Antibody substitutions against a Tetrahymena dynein light chain

The target is a dynein light chain from Tetrahymena thermophila, a small subunit of a microtubule motor. The site is mostly helical, with adjoining loops, and mixes charged side chains with hydrophobic patches. The binder is an antibody Fv. All structures and outcomes here are unverified predictions from a structural model.

Target sequence: MSKEPAQQSAGKKPTIKLADMPEDMQQDAQSITLSAIEKYTNERDIAYQIKREFERKYLGNWHCVVGKQFSSYVTHEEGYFVQLSKGPLQILLFRC

Starting design: VH: EVQLVESGAEVVKPGASVKMSCKASGYIFRLYAMHWIKQTPGQGLEWIGAISSYDGLTSYTQKFKVKATLTSDKSSSTAYMQLSSLTSEDSAVYFCARGEDFGEEESIYWGQGTSVTVSS VL: DIVMTQSPASLTVSLGQRATISCRASKSLDGLGDSLLHWYQQRPGQPPKLLIYLVSNRASGVPARFNGSGSGTDFTLNIHPVEEEDAATYYCQHQHSAPITFGSGTKLEIK

Computed backbone of the complex, before any changes:
């Protein structure tokens, strides 16, 4: 069997590490990130799913980076930036 | 339950403008984009554009960039579309639709449609 | 703009038989994840209703007799067995890139 039932894979929501983003959008980022991590294991697919969901909901050009260890320096629209963590993964999500 | 209720049918003269509304309920309005779709009898569906209910950012099909203007009002959870310089080609049913959420809801919600008839 | 070409434009099928509707995109809808290709059902006097999303996933409440498949530029909706309530117009739609476009529609009639 390749995977356990979905109820067993449910985990704590991702932790906000750094945000320039309204609280309701931060909660959306946490929810969408958790769903993406539960559905995909490949970091590129997780990033694509998060970016796609945010673009559907909020429009604009969103960018997402998912990895275990990275540094970043980006330009973003004021109010459209968040960094999350879930277990070993860091997630960077922003609009520019 | 998610509901999108559009304004009533319009019969208008060529050259006029019309503004229709789409009132949303049953979800957090600012967290979902609103899309507008035109349907002409026997011709099918055309995507007009979408508006972010969060900050008003818009995206349009090129054909509609001059014809249509999308706005929204978070305080009333209502999206609006104005059509200008109406011609007989603008006679159609216009739908609003909420953008989808693949994770939780496996459906896209549509309004009932606003019929616009342009007659001389 | 990606042009979505549906065939046939209309289709008459006997109750209990198979209906097959084709949708072809003018450009590949392949990407890193699932193709953003959806099917809608529209009964007369009603708004469209999402039927199939991401090529092959049935929307909530959609019976198992509806099946989507395909990749690249070629996609298919199959209905088997066809029931009286399936009389409607069916549209494919992509979200691969802006602008979103729809197929021209296929009217299904049951005899």
């Amino acid at each position: 069997m390749s995977k356990e039932p979905a109820q067993q894979s449910a985990g704590k929501k991702p932790t906000i590490k750094l945000a320039d983003m309204p609280e309701d959008m931060q909660q959306d980022a946490q929810s969408i990130t958790l769903s993406a991590i539960e559905k995909y294991t490949n970091e590129r697919d997780i990033a694509y799913q998060i970016k796609r969901e945010f673009e559907r909901k909020y429009l604009g050009n969103w960018h997402c980076v998912v990895g275990k260890q990275f540094s970043s320096y980006v330009t973003h629209e004021e109010g459209y930036f968040v960094q999350l963590s879930k277990g070993p993964l860091q997630i960077l999500l922003f609009r520019c | 339950e998610v509901q999108l209720v559009e304004s009533g049918a319009e019969v208008v003269k060529p050259g006029a403008s019309v503004k229709m509304s789409c009132k949303a309920s049953g979800y957090i309005f600012r967290l979902y984009a609103m899309h507008w779709i035109k349907q002409t009898p026997g011709q099918g569906l055309e995507w007009i554009g979408a508006i972010s209910s969060y900050d008003g950012l818009t995206s349009y099909t090129q054909k509609f960039k001059v014809k249509a203007t999308l706005t929204s009002d978070k305080s009333s959870s209502t999206a609006y579309m104005q059509l200008s310089s109406l011609t007989s080609e603008d006679s159609a049913v216009y739908f609003c639709a909420r953008g989808e959420d693949f994770g939780e809801e496996e459906s896209i919600y549509w309004g009932q449609g606003t019929s616009v008839t342009v007659s001389s | 703009d990606i042009v979505m070409t549906q065939s046939p434009a209309s289709l008459t099928v006997s109750l209990g038989q198979r209906a097959t509707i084709s949708c072809r995109a003018s450009k590949s809808l392949d990407g890193l994840g699932d193709s953003l290709l959806h099917w809608y059902q529209q009964r007369p006097g009603q708004p469209p209703k999402l039927l199939i999303y991401l090529v092959s996933n049935r929307a909530s409440g959609v019976p198992a007799r509806f099946n989507g498949s395909g990749s690249g530029t070629d996609f298919t909706l199959n209905i088997h067995p066809v029931e009286e309530e399936d009389a409607a117009t069916y549209y494919c739609q992509h979200q691969h890139s802006a602008p979103i476009t729809f197929g021209s529609g296929t009217k299904l009639e049951i005899k």

Numbering is sequential along each chain. Binder residues are marked VH or VL, and unmarked residues belong to the target. Each trial is compared with the baseline, the best design up to that point.

Trial 1 combines VH R30F and VL L54P. VH Arg30, in CDR-H1, forms a salt bridge with Asp24, while VL Leu54, in CDR-L2, has no steady target contact. Provided both are present, the binder's hold is predicted to loosen sharply. The model finds no reliable placement for the variant. Losing the charge pair or distorting CDR-L2 with proline could each contribute.

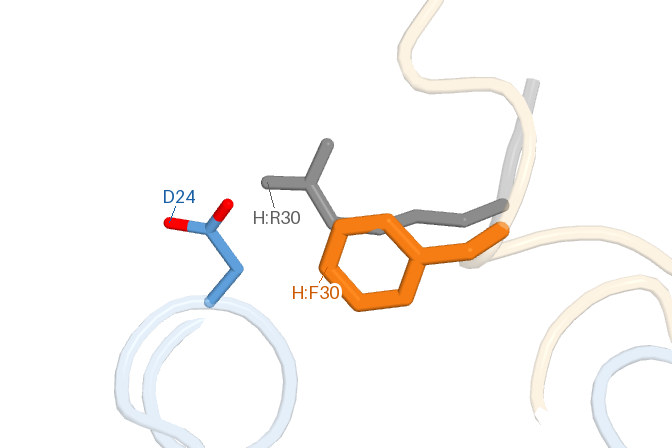
VH R30F beside Asp24, with the old side chain in gray, the new one in orange and the target in blue. Each close-up shows one of several predicted models, with close polar atoms joined by dashes; some don't hold up in repeat predictions, and the text doesn't count them.

Trial 2 is VH Y54H, in CDR-H2. The tyrosine lies against Pro22, Met25 and Tyr58 and hydrogen-bonds to Asp24. If tested, the substitution should come out far behind the baseline. Its docking is uncertain, perhaps because the smaller, more polar histidine covers this hydrophobic patch poorly.

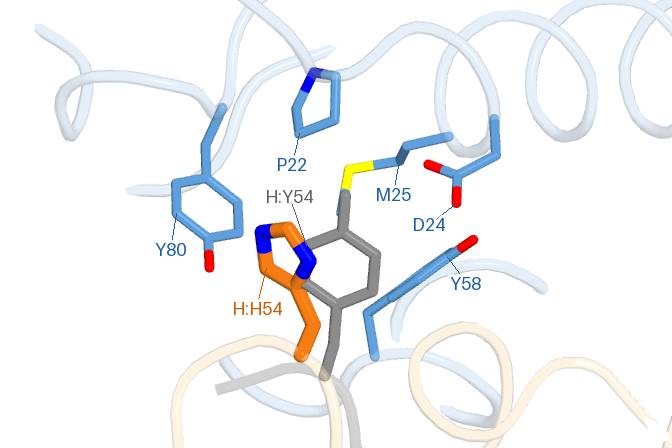
VH Y54H with Pro22, Asp24, Met25, Tyr58 and Tyr80.

Trial 3 is VL L36Y, in CDR-L1, where the leucine only grazes Arg52 and Arg56. This substitution is predicted to make the Fv bind better, and it joins the baseline. The tyrosine rests against Arg52, and VH Ser52 gains contact with Tyr58. An aromatic face suits arginine's flat, charged end, and the tyrosine probably engages it where leucine falls short.

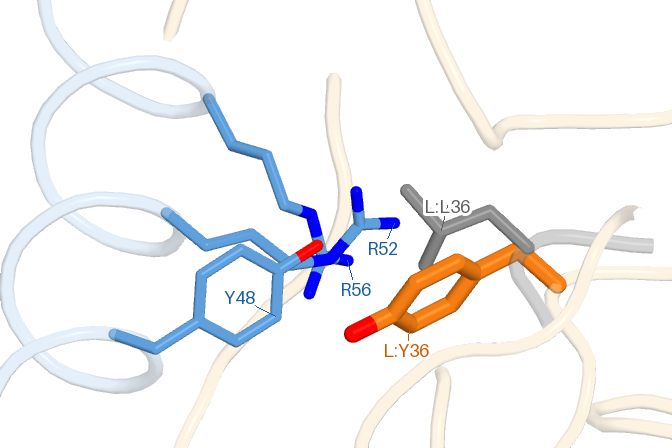
VL L36Y with Tyr48, Arg52 and Arg56.

Trial 4 pairs VH L31T with VH A50G. VH Leu31 touches Asp24 and Tyr58, and VH Ala50 touches Leu59. With both present, the modelled hold loosens. The threonine keeps Tyr58 and makes a backbone hydrogen bond to Lys57, but the glycine hardly reaches Leu59, and VH Glu100 loses its packing and salt bridge with Arg56. Thinner packing may be the cost, though neither substitution is isolated.

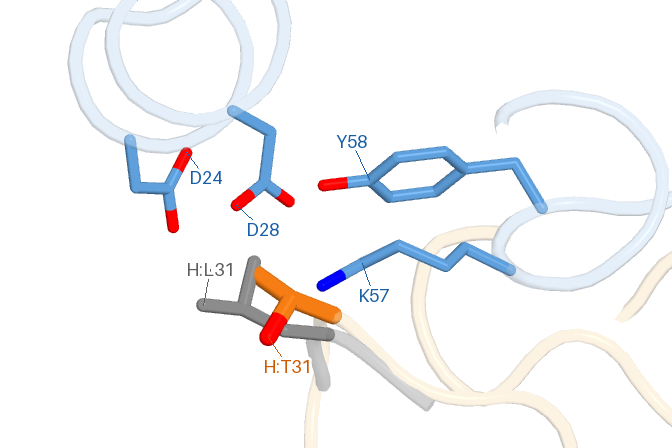
VH L31T with Asp24, Asp28, Lys57 and Tyr58.

Trial 5 is VH R30G, removing the side chain that pairs with Asp24. If tested, it should fall far behind the baseline. The glycine only brushes Tyr58, and VH Ser52 loses its packing there. The likely cause is a salt bridge lost with nothing gained, possibly compounded by a more flexible loop.

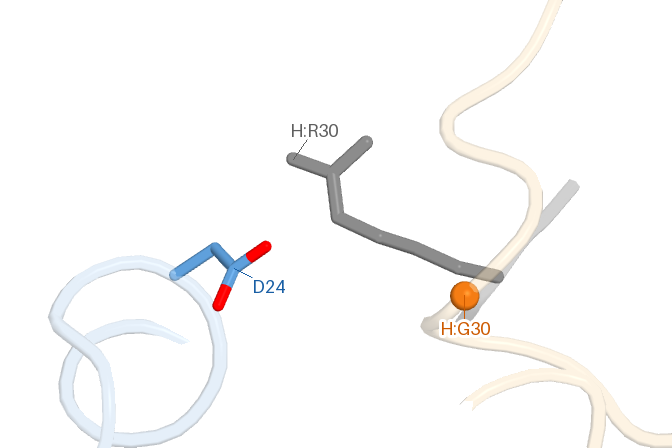
VH R30G beside Asp24.

Trial 6 makes VH G99M and VH E105P, at CDR-H3 positions without steady target contact. The pair is predicted to leave binding about the same. Neither new residue engages the target, which probably explains the indifference.

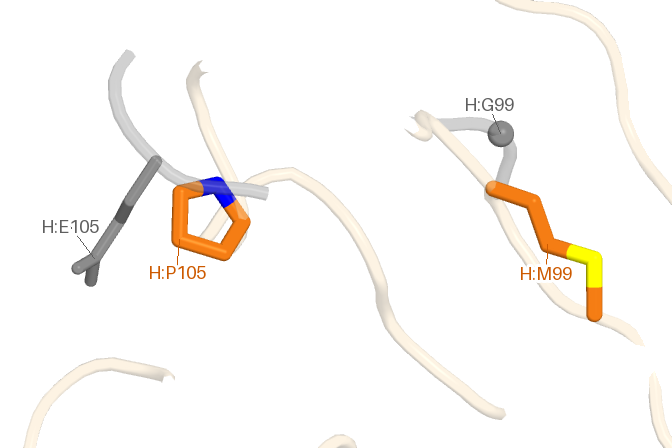
VH G99M and VH E105P, with no target residue close enough to draw.

Trial 7 is VH G103N, at a CDR-H3 glycine that just reaches Ser35. With asparagine present, the hold is expected to stay much as it is. The new residue skims Ser31 and Ser35, apparently too lightly to matter.

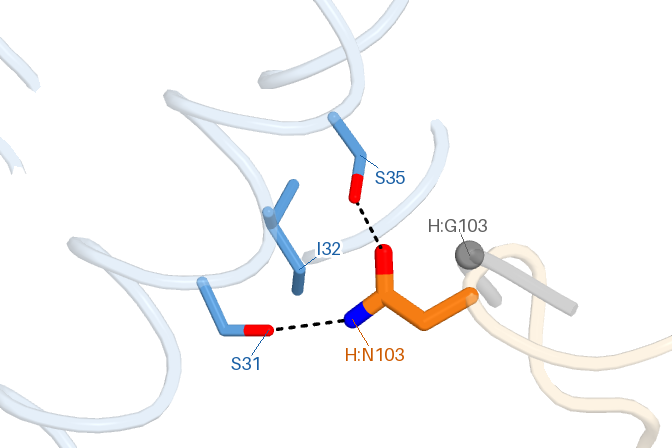
VH G103N with Ser31, Ile32 and Ser35.

Trial 8 combines VH L31K and VH F102I. The leucine contacts Asp24 and Tyr58, and the phenylalanine, in CDR-H3, spans Ile32, Ser35, Gln49 and Glu53. If tested, the pair should come out level with the baseline. The lysine gains a salt bridge with Asp28 and a backbone hydrogen bond to Lys57. The isoleucine retains only Ile32, and VH Ala33 loses its backbone bond to Lys57. Gains and losses may cancel.

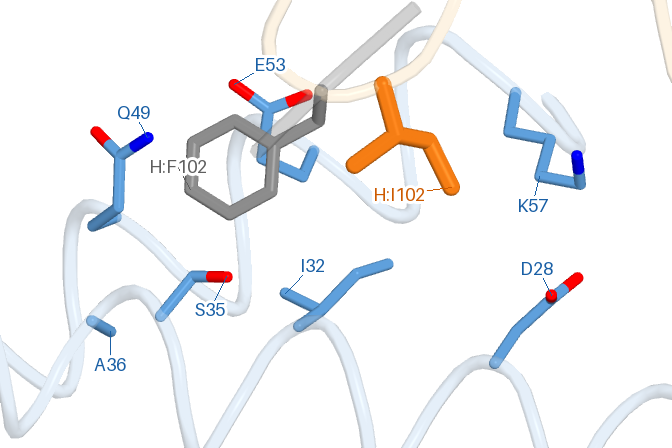
VH F102I with target residues including Ile32, Ser35, Gln49 and Glu53.

Trial 9 is VL Y36E, replacing the ring that rests on Arg52. The Fv is predicted to bind about as well as before, so the tyrosine stays. The glutamate forms salt bridges with Arg52 and Arg56, and VH Gly103 gains a backbone bond to Glu53. However, VH Glu100 loses Arg56, VH Phe102 loses Ser35, and VH Asp101 sits near the like-charged Glu53. An acid seems a workable alternative to a ring here, although it may compete with VH Glu100.

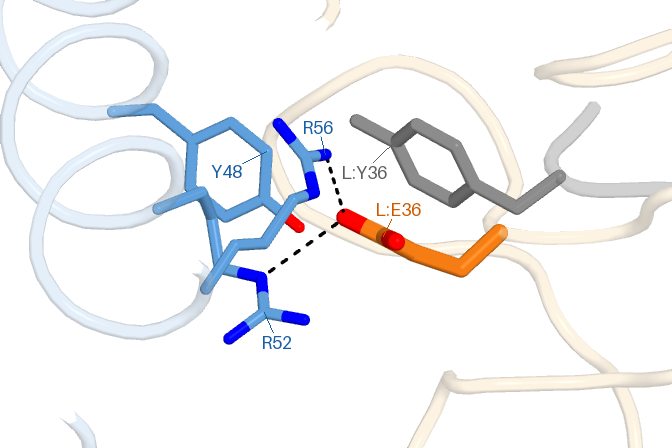
VL Y36E with Tyr48, Arg52 and Arg56.

Trial 10 is VH Y32D, at a CDR-H1 tyrosine lying against Lys57. With aspartate present, the predicted hold loosens greatly. No dependable bound arrangement emerges. An acid beside a lysine looks attractive, but the ring probably supplies packing or loop support that a short, charged side chain cannot.

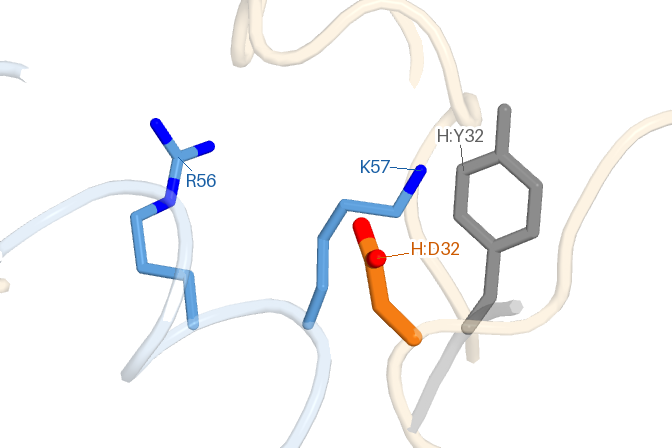
VH Y32D laid onto the earlier design's pose, with Arg56 and Lys57.

Trial 11 joins VH E104K with VL Q95D. VH Glu104 has no steady contact, and VL Gln95, in CDR-L3, makes a backbone hydrogen bond to Arg52. If tested, the pair should come out ahead of the baseline, and both are carried forward. The aspartate keeps that bond and adds salt bridges with Arg52 and Arg56, while the lysine stays clear of the target. The new charge pairs are a plausible explanation, but an indirect effect of the lysine cannot be excluded.

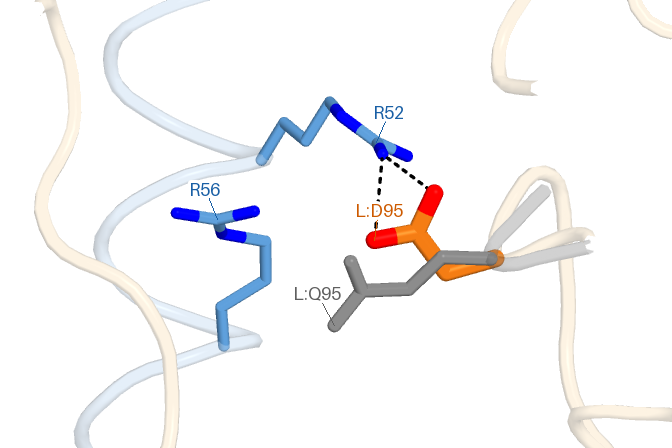
VL Q95D with Arg52 and Arg56.

Trial 12 makes VH Y32P and VH G103A. The tyrosine contacts Lys57, and the glycine now has no steady partner. Together they are predicted to weaken binding. The proline scarcely meets Lys57, and the alanine adds no contact. VH Asp101 gains packing on Lys57, but VH Arg30 switches from Asp24 to Asp28, VH Leu31 leaves Asp24, and VH Ser52 loses its hydrogen bond to Tyr58. This suggests that CDR-H1 has shifted, though the proline's share is not isolated.

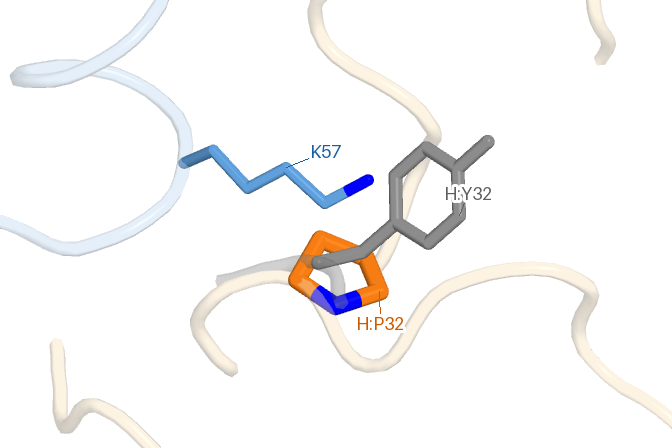
VH Y32P beside Lys57.

Trial 13 combines VH E100G and VL L32I. The glutamate, in CDR-H3, holds Arg56 through packing, a salt bridge and a backbone hydrogen bond. The leucine, in CDR-L1, touches Tyr40, Asp45, Tyr48 and Gln49. Provided both are present, the hold is predicted to tighten, and both enter the baseline. The glycine keeps only the backbone bond. The isoleucine gives up Gln49, retains the other contacts and gains a backbone hydrogen bond to Tyr40. That bond may help, as may less crowding of acids near VL Asp95, but the contacts do not settle the cause.

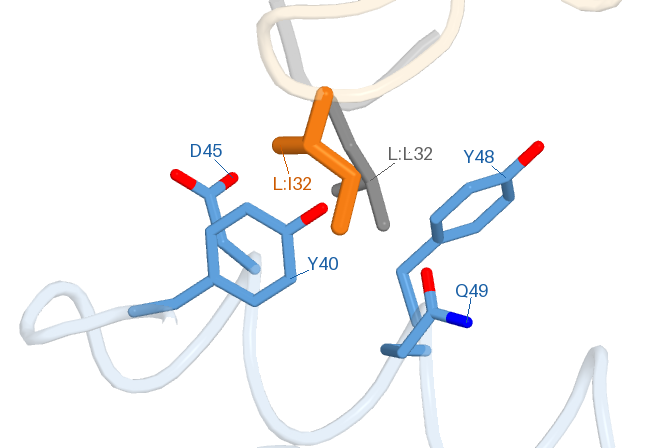
VL L32I with Tyr40, Asp45, Tyr48 and Gln49.

Trial 14 pairs VH I51T with VL I32V. VH Ile51, in CDR-H2, is at the fringe of Leu59, while VL Ile32 bonds to Tyr40 and rests against it, Asp45 and Tyr48. If tested, the pair should finish even with the baseline. Both new residues reproduce the old contacts, suggesting that valine's similar branched shape is enough at VL 32.

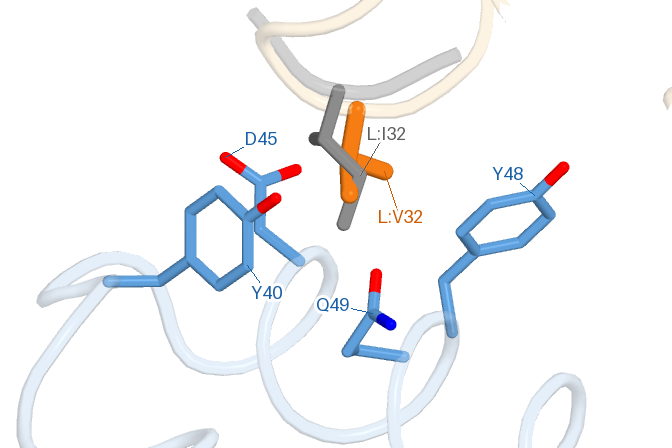
VL I32V with Tyr40, Asp45, Tyr48 and Gln49.

Trial 15 is VL Y36W, where the tyrosine now contacts both Tyr48 and Arg52. Predicted binding is essentially unchanged. Tryptophan keeps both contacts and hydrogen-bonds to Tyr48, but VL Ile32 loses its bond to Tyr40 and VL Asp34 its salt bridge with Lys39. The larger ring seems to fit at its neighbors' expense.

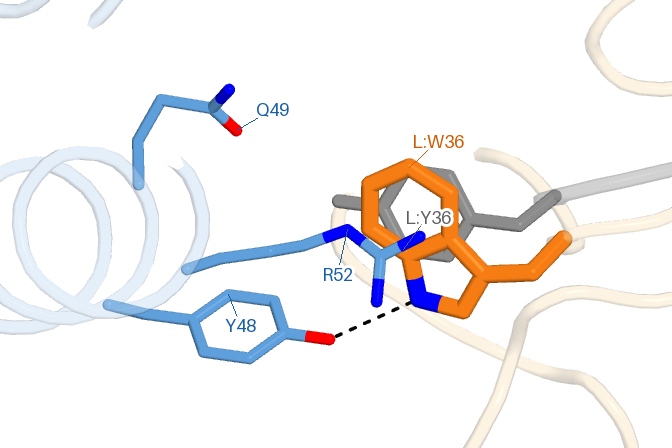
VL Y36W with Tyr48, Gln49 and Arg52.

Trial 16 makes VH Y32L and VH Y54S, replacing the tyrosine on Lys57 and the one on Pro22, Met25 and Tyr58. With both present, the hold is expected to slacken. The leucine still reaches Lys57, but the serine retains only a faint contact with Tyr58. VH Leu31 loses its packing and VH Ala33 its backbone bond, while VH Phe102 picks up Asp28, Ile32 and Lys57. Uncovering the hydrophobic patch is a likely cost, though either substitution could contribute.

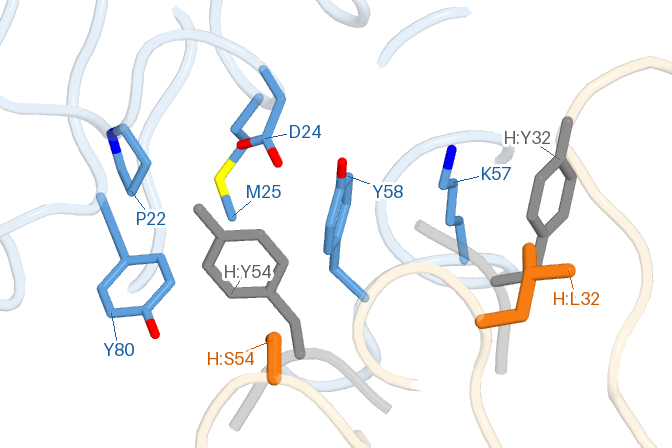
VH Y54S and VH Y32L with target residues including Pro22, Met25, Lys57 and Tyr58.

Trial 17 combines VH R30T and VH L31N. The arginine pairs with Asp24, and the leucine touches Asp24 and Tyr58. If tested, the pair should come out level with the baseline. The threonine only grazes Lys57, whereas the asparagine packs against it and hydrogen-bonds to it. VH Phe102 gains Asp28, Phe54 and Lys57, while VH Tyr32 and VH Ala33 lose their Lys57 contacts and VH Ser52 its bond to Tyr58. The Asp24 salt bridge therefore appears replaceable when other contacts compensate.

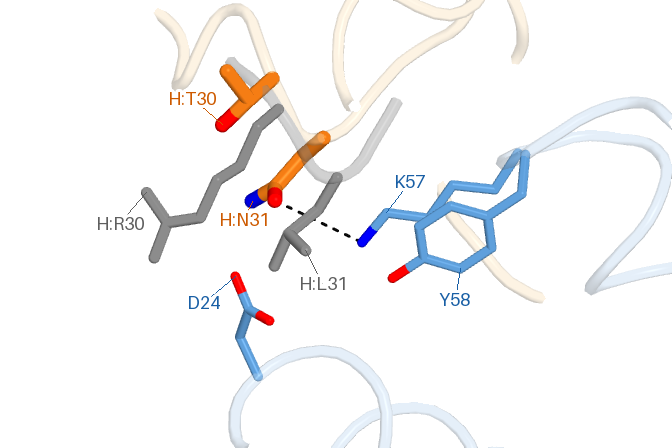
VH L31N and VH R30T with Asp24, Lys57 and Tyr58.

The best design is the baseline from trial 13, carrying VH E100G, VH E104K, VL L32I, VL L36Y and VL Q95D. It is predicted to bind far better than the starting design, with a confidently modelled interface.

Final design: VH: EVQLVESGAEVVKPGASVKMSCKASGYIFRLYAMHWIKQTPGQGLEWIGAISSYDGLTSYTQKFKVKATLTSDKSSSTAYMQLSSLTSEDSAVYFCARGGDFGKEESIYWGQGTSVTVSS VL: DIVMTQSPASLTVSLGQRATISCRASKSLDGIGDSYLHWYQQRPGQPPKLLIYLVSNRASGVPARFNGSGSGTDFTLNIHPVEEEDAATYYCQHDHSAPITFGSGTKLEIK

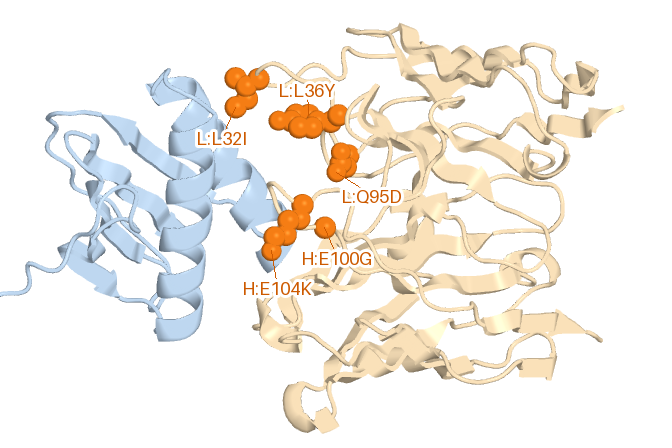
The final complex, with the target pale blue, the binder pale orange and the side chains that differ from the start as orange spheres.

The predictions favor keeping the original CDR-H1 and CDR-H2 contacts: tyrosine at VH 54 over Pro22, Met25 and Tyr58, tyrosine at VH 32 against Lys57, and arginine at VH 30 facing Asp24. VH Ala33, VH Ala50, VH Ser52 and VH Leu57 cover Leu59, and VH Asp55 pairs with Tyr80 and Arg95, although most of these go untested. In CDR-H3, VH Gly100 holds Arg56 through the backbone alone, VH Asp101 pairs with Lys57, and VH Phe102 lies along the helices.

The predicted gains center on the region around Arg52 and Tyr48. They favor an aromatic or acidic side chain at VL 36, aspartate at VL 95, and isoleucine or valine at VL 32, with the last two positions judged only in paired substitutions. Substitutions at VH 99, 103 and 105 offer no evident gain. The predictions argue against replacing either of the two VH tyrosines with smaller residues, removing VH Arg30 without compensation, and assuming that an acid will help simply because a basic residue is near.